# Edits to a nanobody against a bacterial thioredoxin

A leucine near the C-terminus of thioredoxin from Candidatus Fermentithermobacillaceae bacterium lies at the centre of the site this nanobody covers. All structures and binding effects described here are inferred by computation, and none is measured.

Target sequence: MEQLTGATLAIVDFWAPWCGPCKRLAPVFEEVAREATEKYGDRVKFFKVNVDNEGAFAQRHGIMSIPTLIAFAAGKPVDKRPGGTKADLMRWIDKIALDLGLA

Starting nanobody: QVQLVESGGGLVQPGGSLRLSCAASGFTLSIYKVNWYRQVPGQGLEWVTSISTGGSTRYADSVKGRFTVSRDNPKSTVSLQMNSLKPEDTGVYYCMAVKRGPRDIFHWGQGTQVTVSS

Predicted starting complex, target first:
């Protein structure tokens, strides 16, 4: 996940294959990714981290439960939340973008 | 060498005031939007305020009316005046500069400690 420093705003979905709520979030995350990319272009990027494969990265960011979404600006985490509806996640991303000066 | 450095933190009693400074060297701050974030130990960063290149400001609800952000482009600084400080304002304050362009450029400061305690 070192490529997070190359994105103005990176939204990372921490998930695992055994996590039912993560699987239910996945299509919502993909839809949000499409809509946010249409709105913000290359200024926002979306990543998924399988915590079984990237345990050290998840530990470093204090992931205590999944799903967890973390927003990074140039590699520094600036907010996090559990999952949510498409509307919740779009509002969340819009506010972060506005706060950072990306909107 | 490019640097963004915060200063002005310290220990203050509730109701007191502090003025933080965010100073740039090695780059032109006037073409950057500047954000302030704060971090309470054991928690993530919280956005506090922003000032655009043109001087427009935004504030988190928790600090509106108490904090004022301003910029002095000739001096390559941004200041955060913090009045009526409360214990919940305690944290490490970071400034961050963003320039939008074909590739966005970010600079984070190292942080300055603000402690509001009786």
């Amino acid at each position: 996940m070192e490529q997070l420093t190359g994105a103005t705003l990176a939204i990372v979905d921490f998930w695992a294959p055994w996590c039912g709520p993560c699987k239910r979030l996945a299509p919502v995350f993909e839809e949000v990714a499409r809509e946010a990319t249409e709105k913000y272009g290359d200024r926002v990027k979306f990543f998924k981290v399988n915590v079984d494969n990237e345990g050290a990265f998840a530990q470093r960011h204090g992931i205590m439960s999944i799903p967890t979404l973390i927003a990074f600006a140039a590699g520094k985490p600036v907010d996090k939340r559990p999952g949510g509806t498409k509307a919740d996640l779009m509002r969340w991303i819009d506010k972060i973008a506005l706060d950072l000066g990306l909107a | 060498q490019v640097q963004l450095v915060e200063s002005g933190g310290g220990l203050v009693q509730p109701g007191g005031s502090l003025r933080l400074s965010c100073a740039a060297s090695g780059f032109t701050l006037s073409i950057y939007k500047v954000n302030w974030y704060r971090q309470v130990p054991g928690q993530g960063l919280e956005w506090v305020t922003s000032i655009s290149t043109g001087g427009s400001t935004r504030y988190a609800d928790s600090v509106k009316g108490r904090f004022t952000v301003s910029r002095d482009n000739p001096k390559s600084t941004v200041s955060l005046q913090m009045n009526s400080l409360k214990p919940e304002d305690t944290g490490v304050y970071y400034c961050m500069a963003v320039k939008r362009g074909p590739r966005d450029i970010f600079h984070w400061g190292q942080g300055t400690q603000v402690t509001v305690s009786s």

Numbering is sequential along each chain and follows no antibody scheme. The central leucine, target Leu100, ends a helix and meets binder Asn35 and Tyr37. The binder's framework also covers the target strand bearing Lys76 and Val78, while CDR3 reaches target loop residues Thr8 and Arg43. Each trial edits the current lead, initially the starting nanobody.

(1) Asn35 to Tyr in CDR1 is combined with Ser50 to Asn in CDR2. The original residues hydrogen-bond to the backbone of target Leu100 and Asp99, respectively. The variant ranks worse and yields no reliable pose, possibly because those bonds are disturbed.

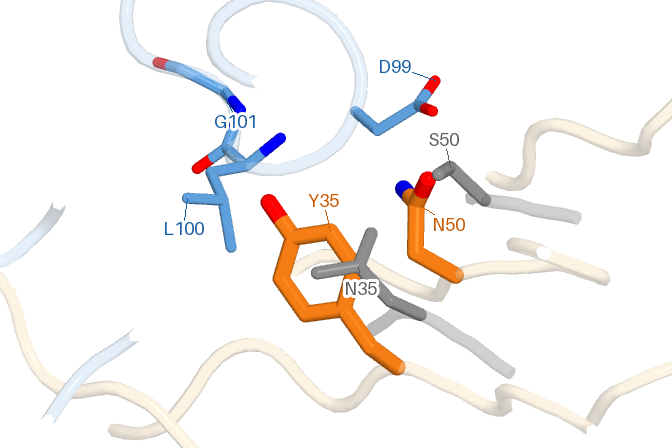
Asn35 to Tyr and Ser50 to Asn, with old side chains gray, new ones orange, and target Asp99, Leu100 and Gly101 blue. Throughout, dashed lines are the polar contacts of just the one model drawn; the discussion ignores those that don't recur across predictions.

(2) The same two hydrogen-bonding residues change again, Asn35 to Gln and Ser50 to Met. This pair is predicted to be very damaging. No dependable pose emerges; glutamine keeps the amide but may be too long to position it.

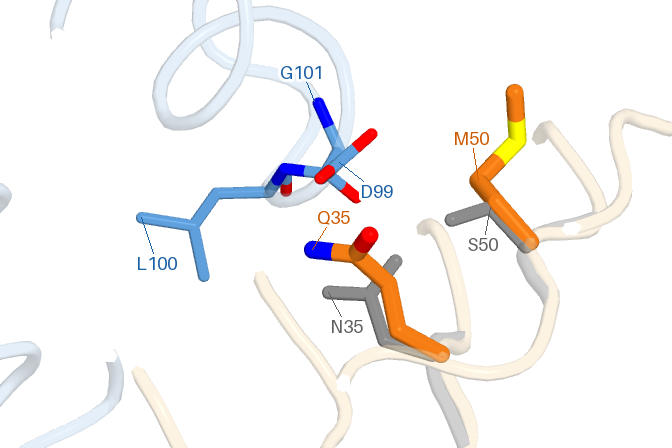
Asn35 to Gln and Ser50 to Met, overlaid on the earlier pose beside target Asp99, Leu100 and Gly101.

(3) Lys33 to His in CDR1 accompanies Ser50 to Leu. The lysine bonds to the backbone of target Leu98 and touches target Gly101, while the serine bonds to target Asp99. The design ranks far better and becomes the current lead. Both new side chains rest on target Gly101, and binder Arg58 no longer sits near the like-charged target Lys95. Covering the exposed glycine may outweigh the lost hydrogen bonds, though neither edit is tested alone.

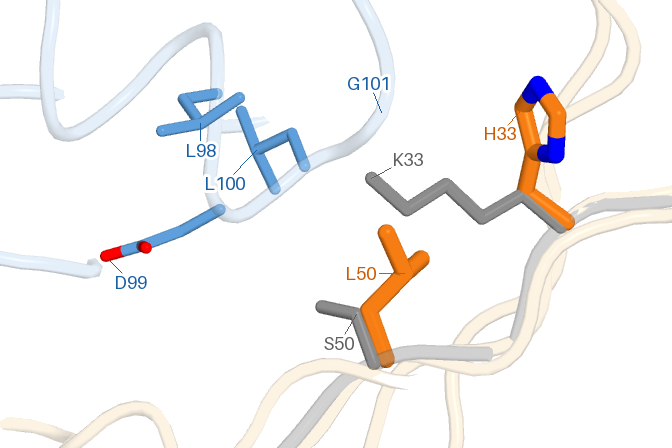
Lys33 to His and Ser50 to Leu beside target Leu98 through Gly101.

(4) In binder CDR3, Gly101 to Leu is paired with Asp104 to Asn. The glycine backbone bonds to target Arg43; the aspartate forms a salt bridge with that arginine and touches target Thr8. The result ranks far worse and cannot be placed confidently. Lost loop flexibility or lost charge could be responsible.

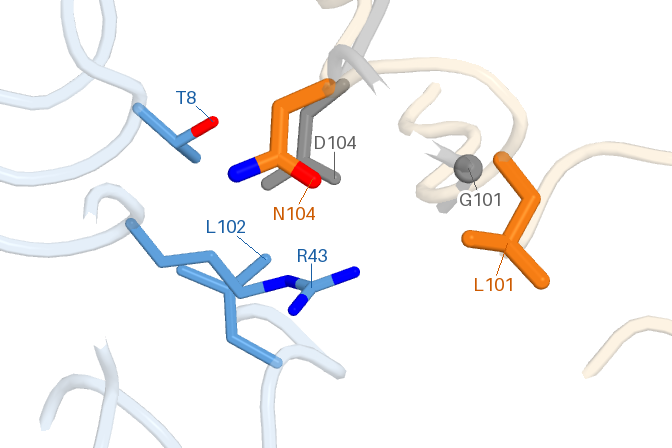
Gly101 to Leu and Asp104 to Asn, overlaid on the earlier pose near target Thr8, Arg43 and Leu102.

(5) Lys99 to Pro changes a CDR3 residue with no consistent contact, and Asp104 to Gly removes the salt bridge to target Arg43. The combination is predicted to be advantageous and is carried forward. The Pro99 backbone bonds to target Arg43, while Gly104 only grazes target Thr8. Binder Phe106 gains contact with target Leu9, and binder Trp108 with target Ala74. Binder Arg100 leaves target Leu102 and no longer holds its charge near Arg43. A reshaped loop with less repulsion may make the salt bridge dispensable.

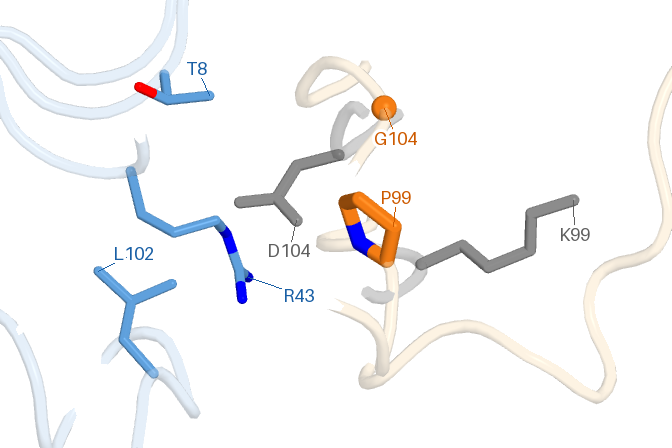
Lys99 to Pro and Asp104 to Gly near target Thr8, Arg43 and Leu102.

(6) Asn35 to Trp and Leu50 to Tyr replace residues lying against target Leu100 and Gly101, respectively. The variant ranks far worse. Its pose is uncertain, and the rings may be too bulky for the end of the helix.

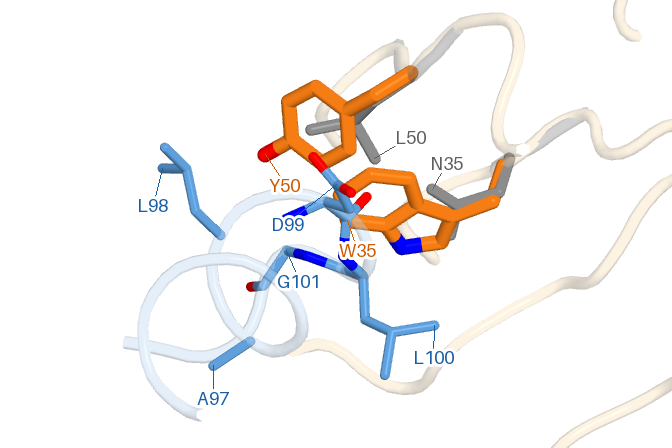
Asn35 to Trp and Leu50 to Tyr, overlaid on the earlier pose beside target Ala97 through Gly101.

(7) Leu50 to Tyr, over target Gly101, now joins Phe106 to Tyr in CDR3. The phenylalanine nestles among target Thr8, Leu9, Ala74 and Leu102. Substantial damage is predicted, with no trustworthy pose. A hydroxyl may suit that largely nonpolar patch poorly, although Tyr50 could equally be the cause.

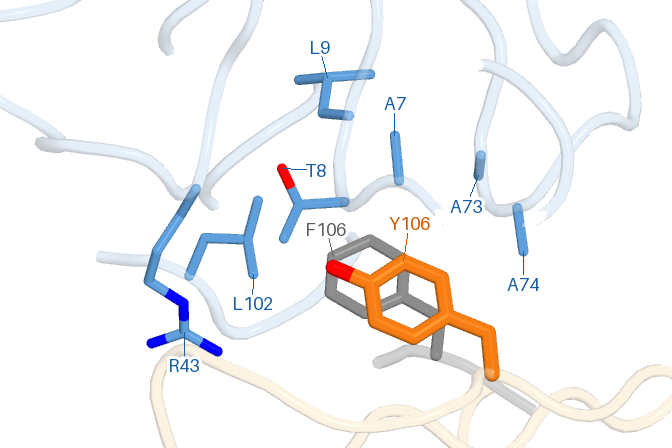
Phe106 to Tyr among target Thr8, Leu9, Ala74 and Leu102.

(8) The edits are Arg58 to Lys in CDR2 and Ile105 to Arg in CDR3. Arg58 bonds to the backbone of target Leu98 and pairs with target Asp99; Ile105 merely brushes target Ala7. The design ranks far worse. It adopts a different pose, in which Lys58 has no stable partner and Arg105 touches target Asp79 and forms the salt bridge to Asp99. Moving the arginine may undermine the original orientation.

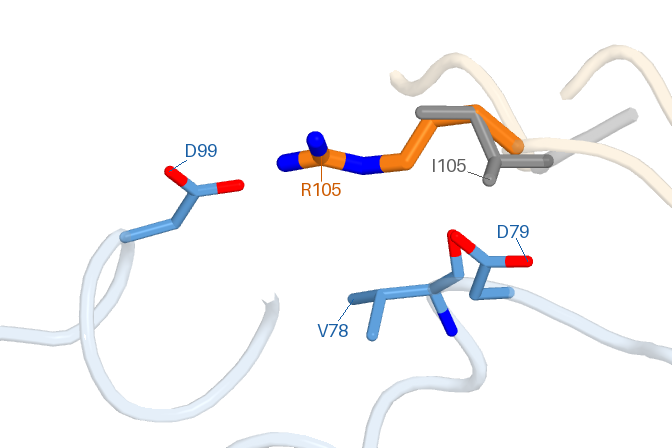
Ile105 to Arg near target Val78, Asp79 and Asp99, with the old binder overlaid on the new pose.

(9) In CDR3, Met96 to Ala shortens a side chain touching target Leu100, and Phe106 to Lys replaces the ring beside target Leu9. These edits are predicted to be highly damaging. The pose is unresolved, plausibly because both reduce hydrophobic packing.

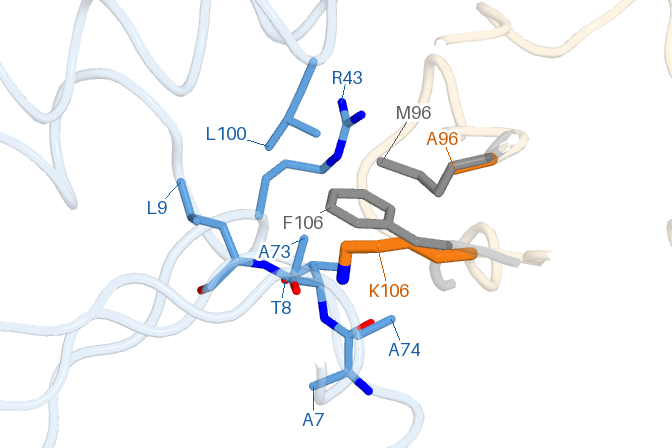
Met96 to Ala and Phe106 to Lys, overlaid on the earlier pose near target Thr8, Leu9, Ala74 and Leu100.

(10) Val34 to Met alters a CDR1 residue without steady target contact, and Ile105 to Ser alters one that skims target Ala7. The variant ranks better and becomes the current lead. Contacts at both positions are essentially unchanged and do not explain the gain.

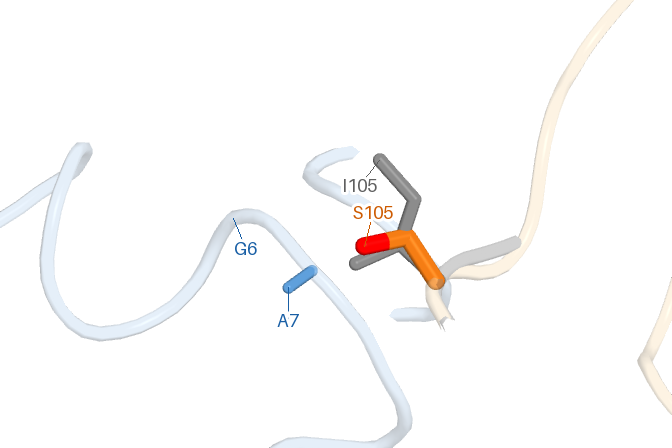
Ile105 to Ser beside target Gly6 and Ala7.

(11) His33 to Thr is tried with binder Gly101 to Tyr. In the current lead, the histidine both covers and hydrogen-bonds to target Gly101, while the binder's glycine bonds to target Arg43. The pair ranks worse. Both replacements make only marginal contact, and binder Leu50 loses its contact with target Gly101, suggesting a looser fit.

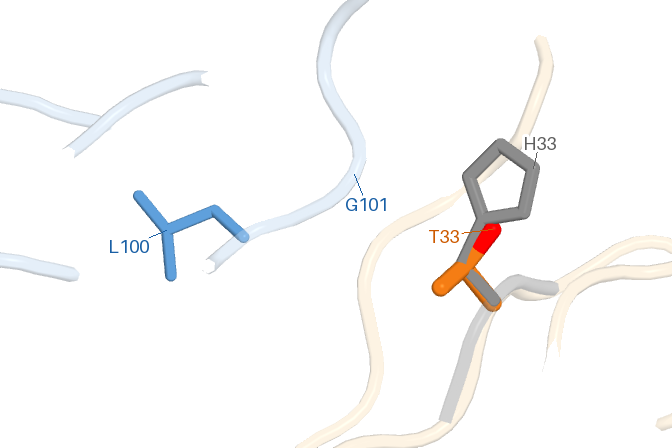
His33 to Thr beside target Leu100 and Gly101.

(12) His33 to Tyr, over target Gly101, comes with Phe106 to Leu. The phenylalanine now touches target Thr8, Leu9 and Leu102 and shares a backbone hydrogen bond with target Ala7. The predicted effect is very damaging. Tyr33 keeps the packing without the hydrogen bond, and Leu106 meets target Thr8, Ala73 and Ala74 but neither leucine. Binder Arg100 gains a bond to target Gly101 but nears the like-charged Arg43, while binder Leu50, Val98 and Gly101 lose contacts. The disturbance appears to spread across the interface.

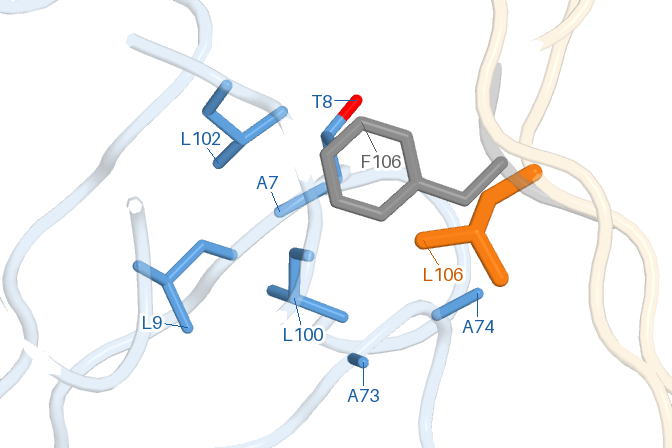
Phe106 to Leu among target Thr8, Leu9, Ala73, Ala74 and Leu102.

(13) Ser105 to Thr changes a residue lightly touching target Ala7, and Phe106 to Glu replaces the ring against target Leu9 and Leu102. The design ranks far worse and lacks a credible pose. Placing a charge among leucines is the likelier cause.

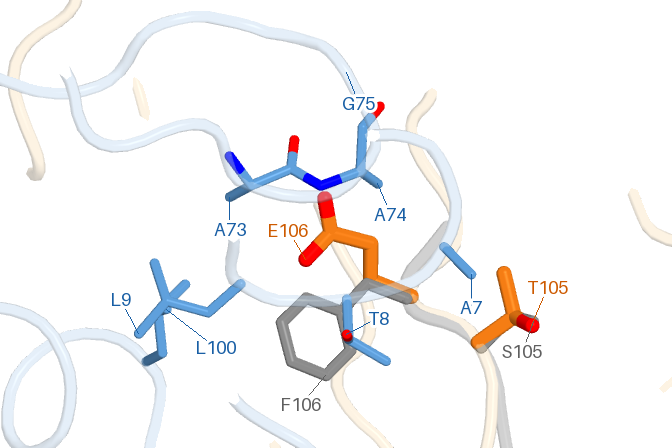
Ser105 to Thr and Phe106 to Glu, overlaid on the earlier pose near target Ala7, Thr8, Leu9 and Ala74.

(14) His33 to Asn, at target Gly101, is combined with Arg58 to Lys, at target Leu98 and Asp99. Together they rank far worse. Both hydrogen bonds to the target backbone survive, but the packing on Gly101 and the salt bridge to Asp99 disappear, as does the bond from binder Pro99 to target Arg43. The surviving bonds seem insufficient on their own.

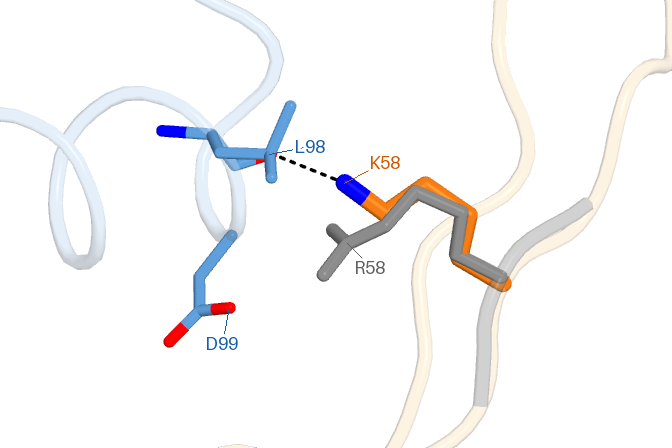
Arg58 to Lys beside target Leu98 and Asp99.

(15) Pro99 to Ile and Arg100 to Pro shift the proline along CDR3. Pro99 bonds through its backbone to target Arg43, which binder Arg100 scarcely touches. The shift is predicted to be severely damaging. No reliable pose results, perhaps because the loop bends differently.

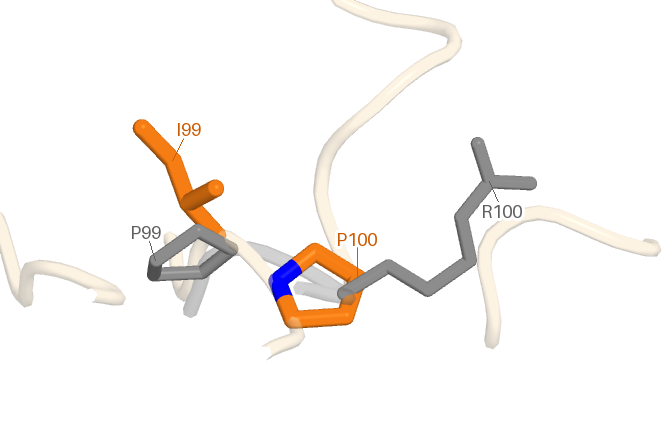
Pro99 to Ile and Arg100 to Pro, with no target residue near enough to draw.

(16) Asn35 to Asp and binder Gly101 to Lys replace residues that hydrogen-bond to target Leu100 and Arg43, respectively. The variant ranks far worse, and its placement is uncertain. Aspartate lacks the amide's hydrogen-bond donor, and lysine may strain the loop or repel Arg43.

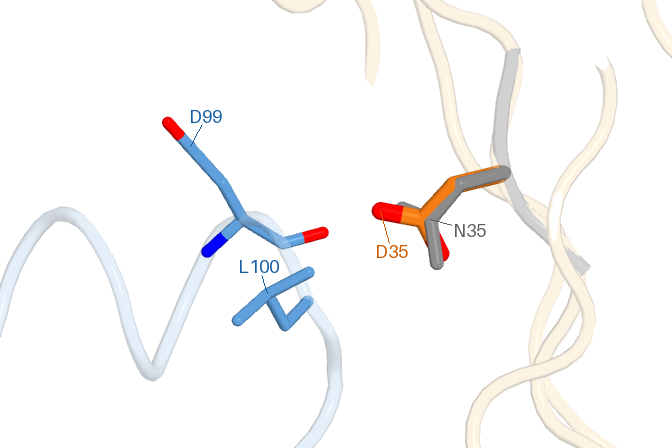
Asn35 to Asp, overlaid on the earlier pose beside target Asp99 and Leu100.

The best design comes from trial 10 and ranks far better than the start, with a confidently predicted interface. It carries Lys33 to His, Val34 to Met, Ser50 to Leu, Lys99 to Pro, Asp104 to Gly and Ile105 to Ser.

Final nanobody: QVQLVESGGGLVQPGGSLRLSCAASGFTLSIYHMNWYRQVPGQGLEWVTLISTGGSTRYADSVKGRFTVSRDNPKSTVSLQMNSLKPEDTGVYYCMAVPRGPRGSFHWGQGTQVTVSS

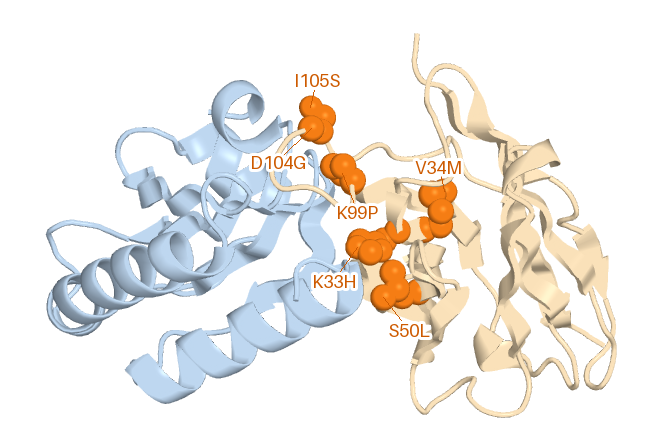
The final complex, with the target pale blue, the binder pale orange and side chains that differ from the start as orange spheres.

Because all edits are paired, preferences at single positions remain inferences. Around target Leu100, the predictions favor a small neutral amide at binder position 35, surrounded by Tyr37, Met96 and Val98. They favor binder His33 and Leu50 over target Gly101, and binder Arg58 with Trp47 at target Asp99. Framework Leu45, Tyr94 and Trp108, never edited, cover the target strand around Lys76.

In CDR3, the predictions favor Phe106 against target Leu9 and Leu102, and a loop containing Pro99, Gly101 and Gly104 that meets target Arg43 through its backbone. They argue against bulk or charge at binder positions 35 and 101, tyrosine at 50, lysine at 58, a displaced proline, and polar or smaller replacements for Phe106.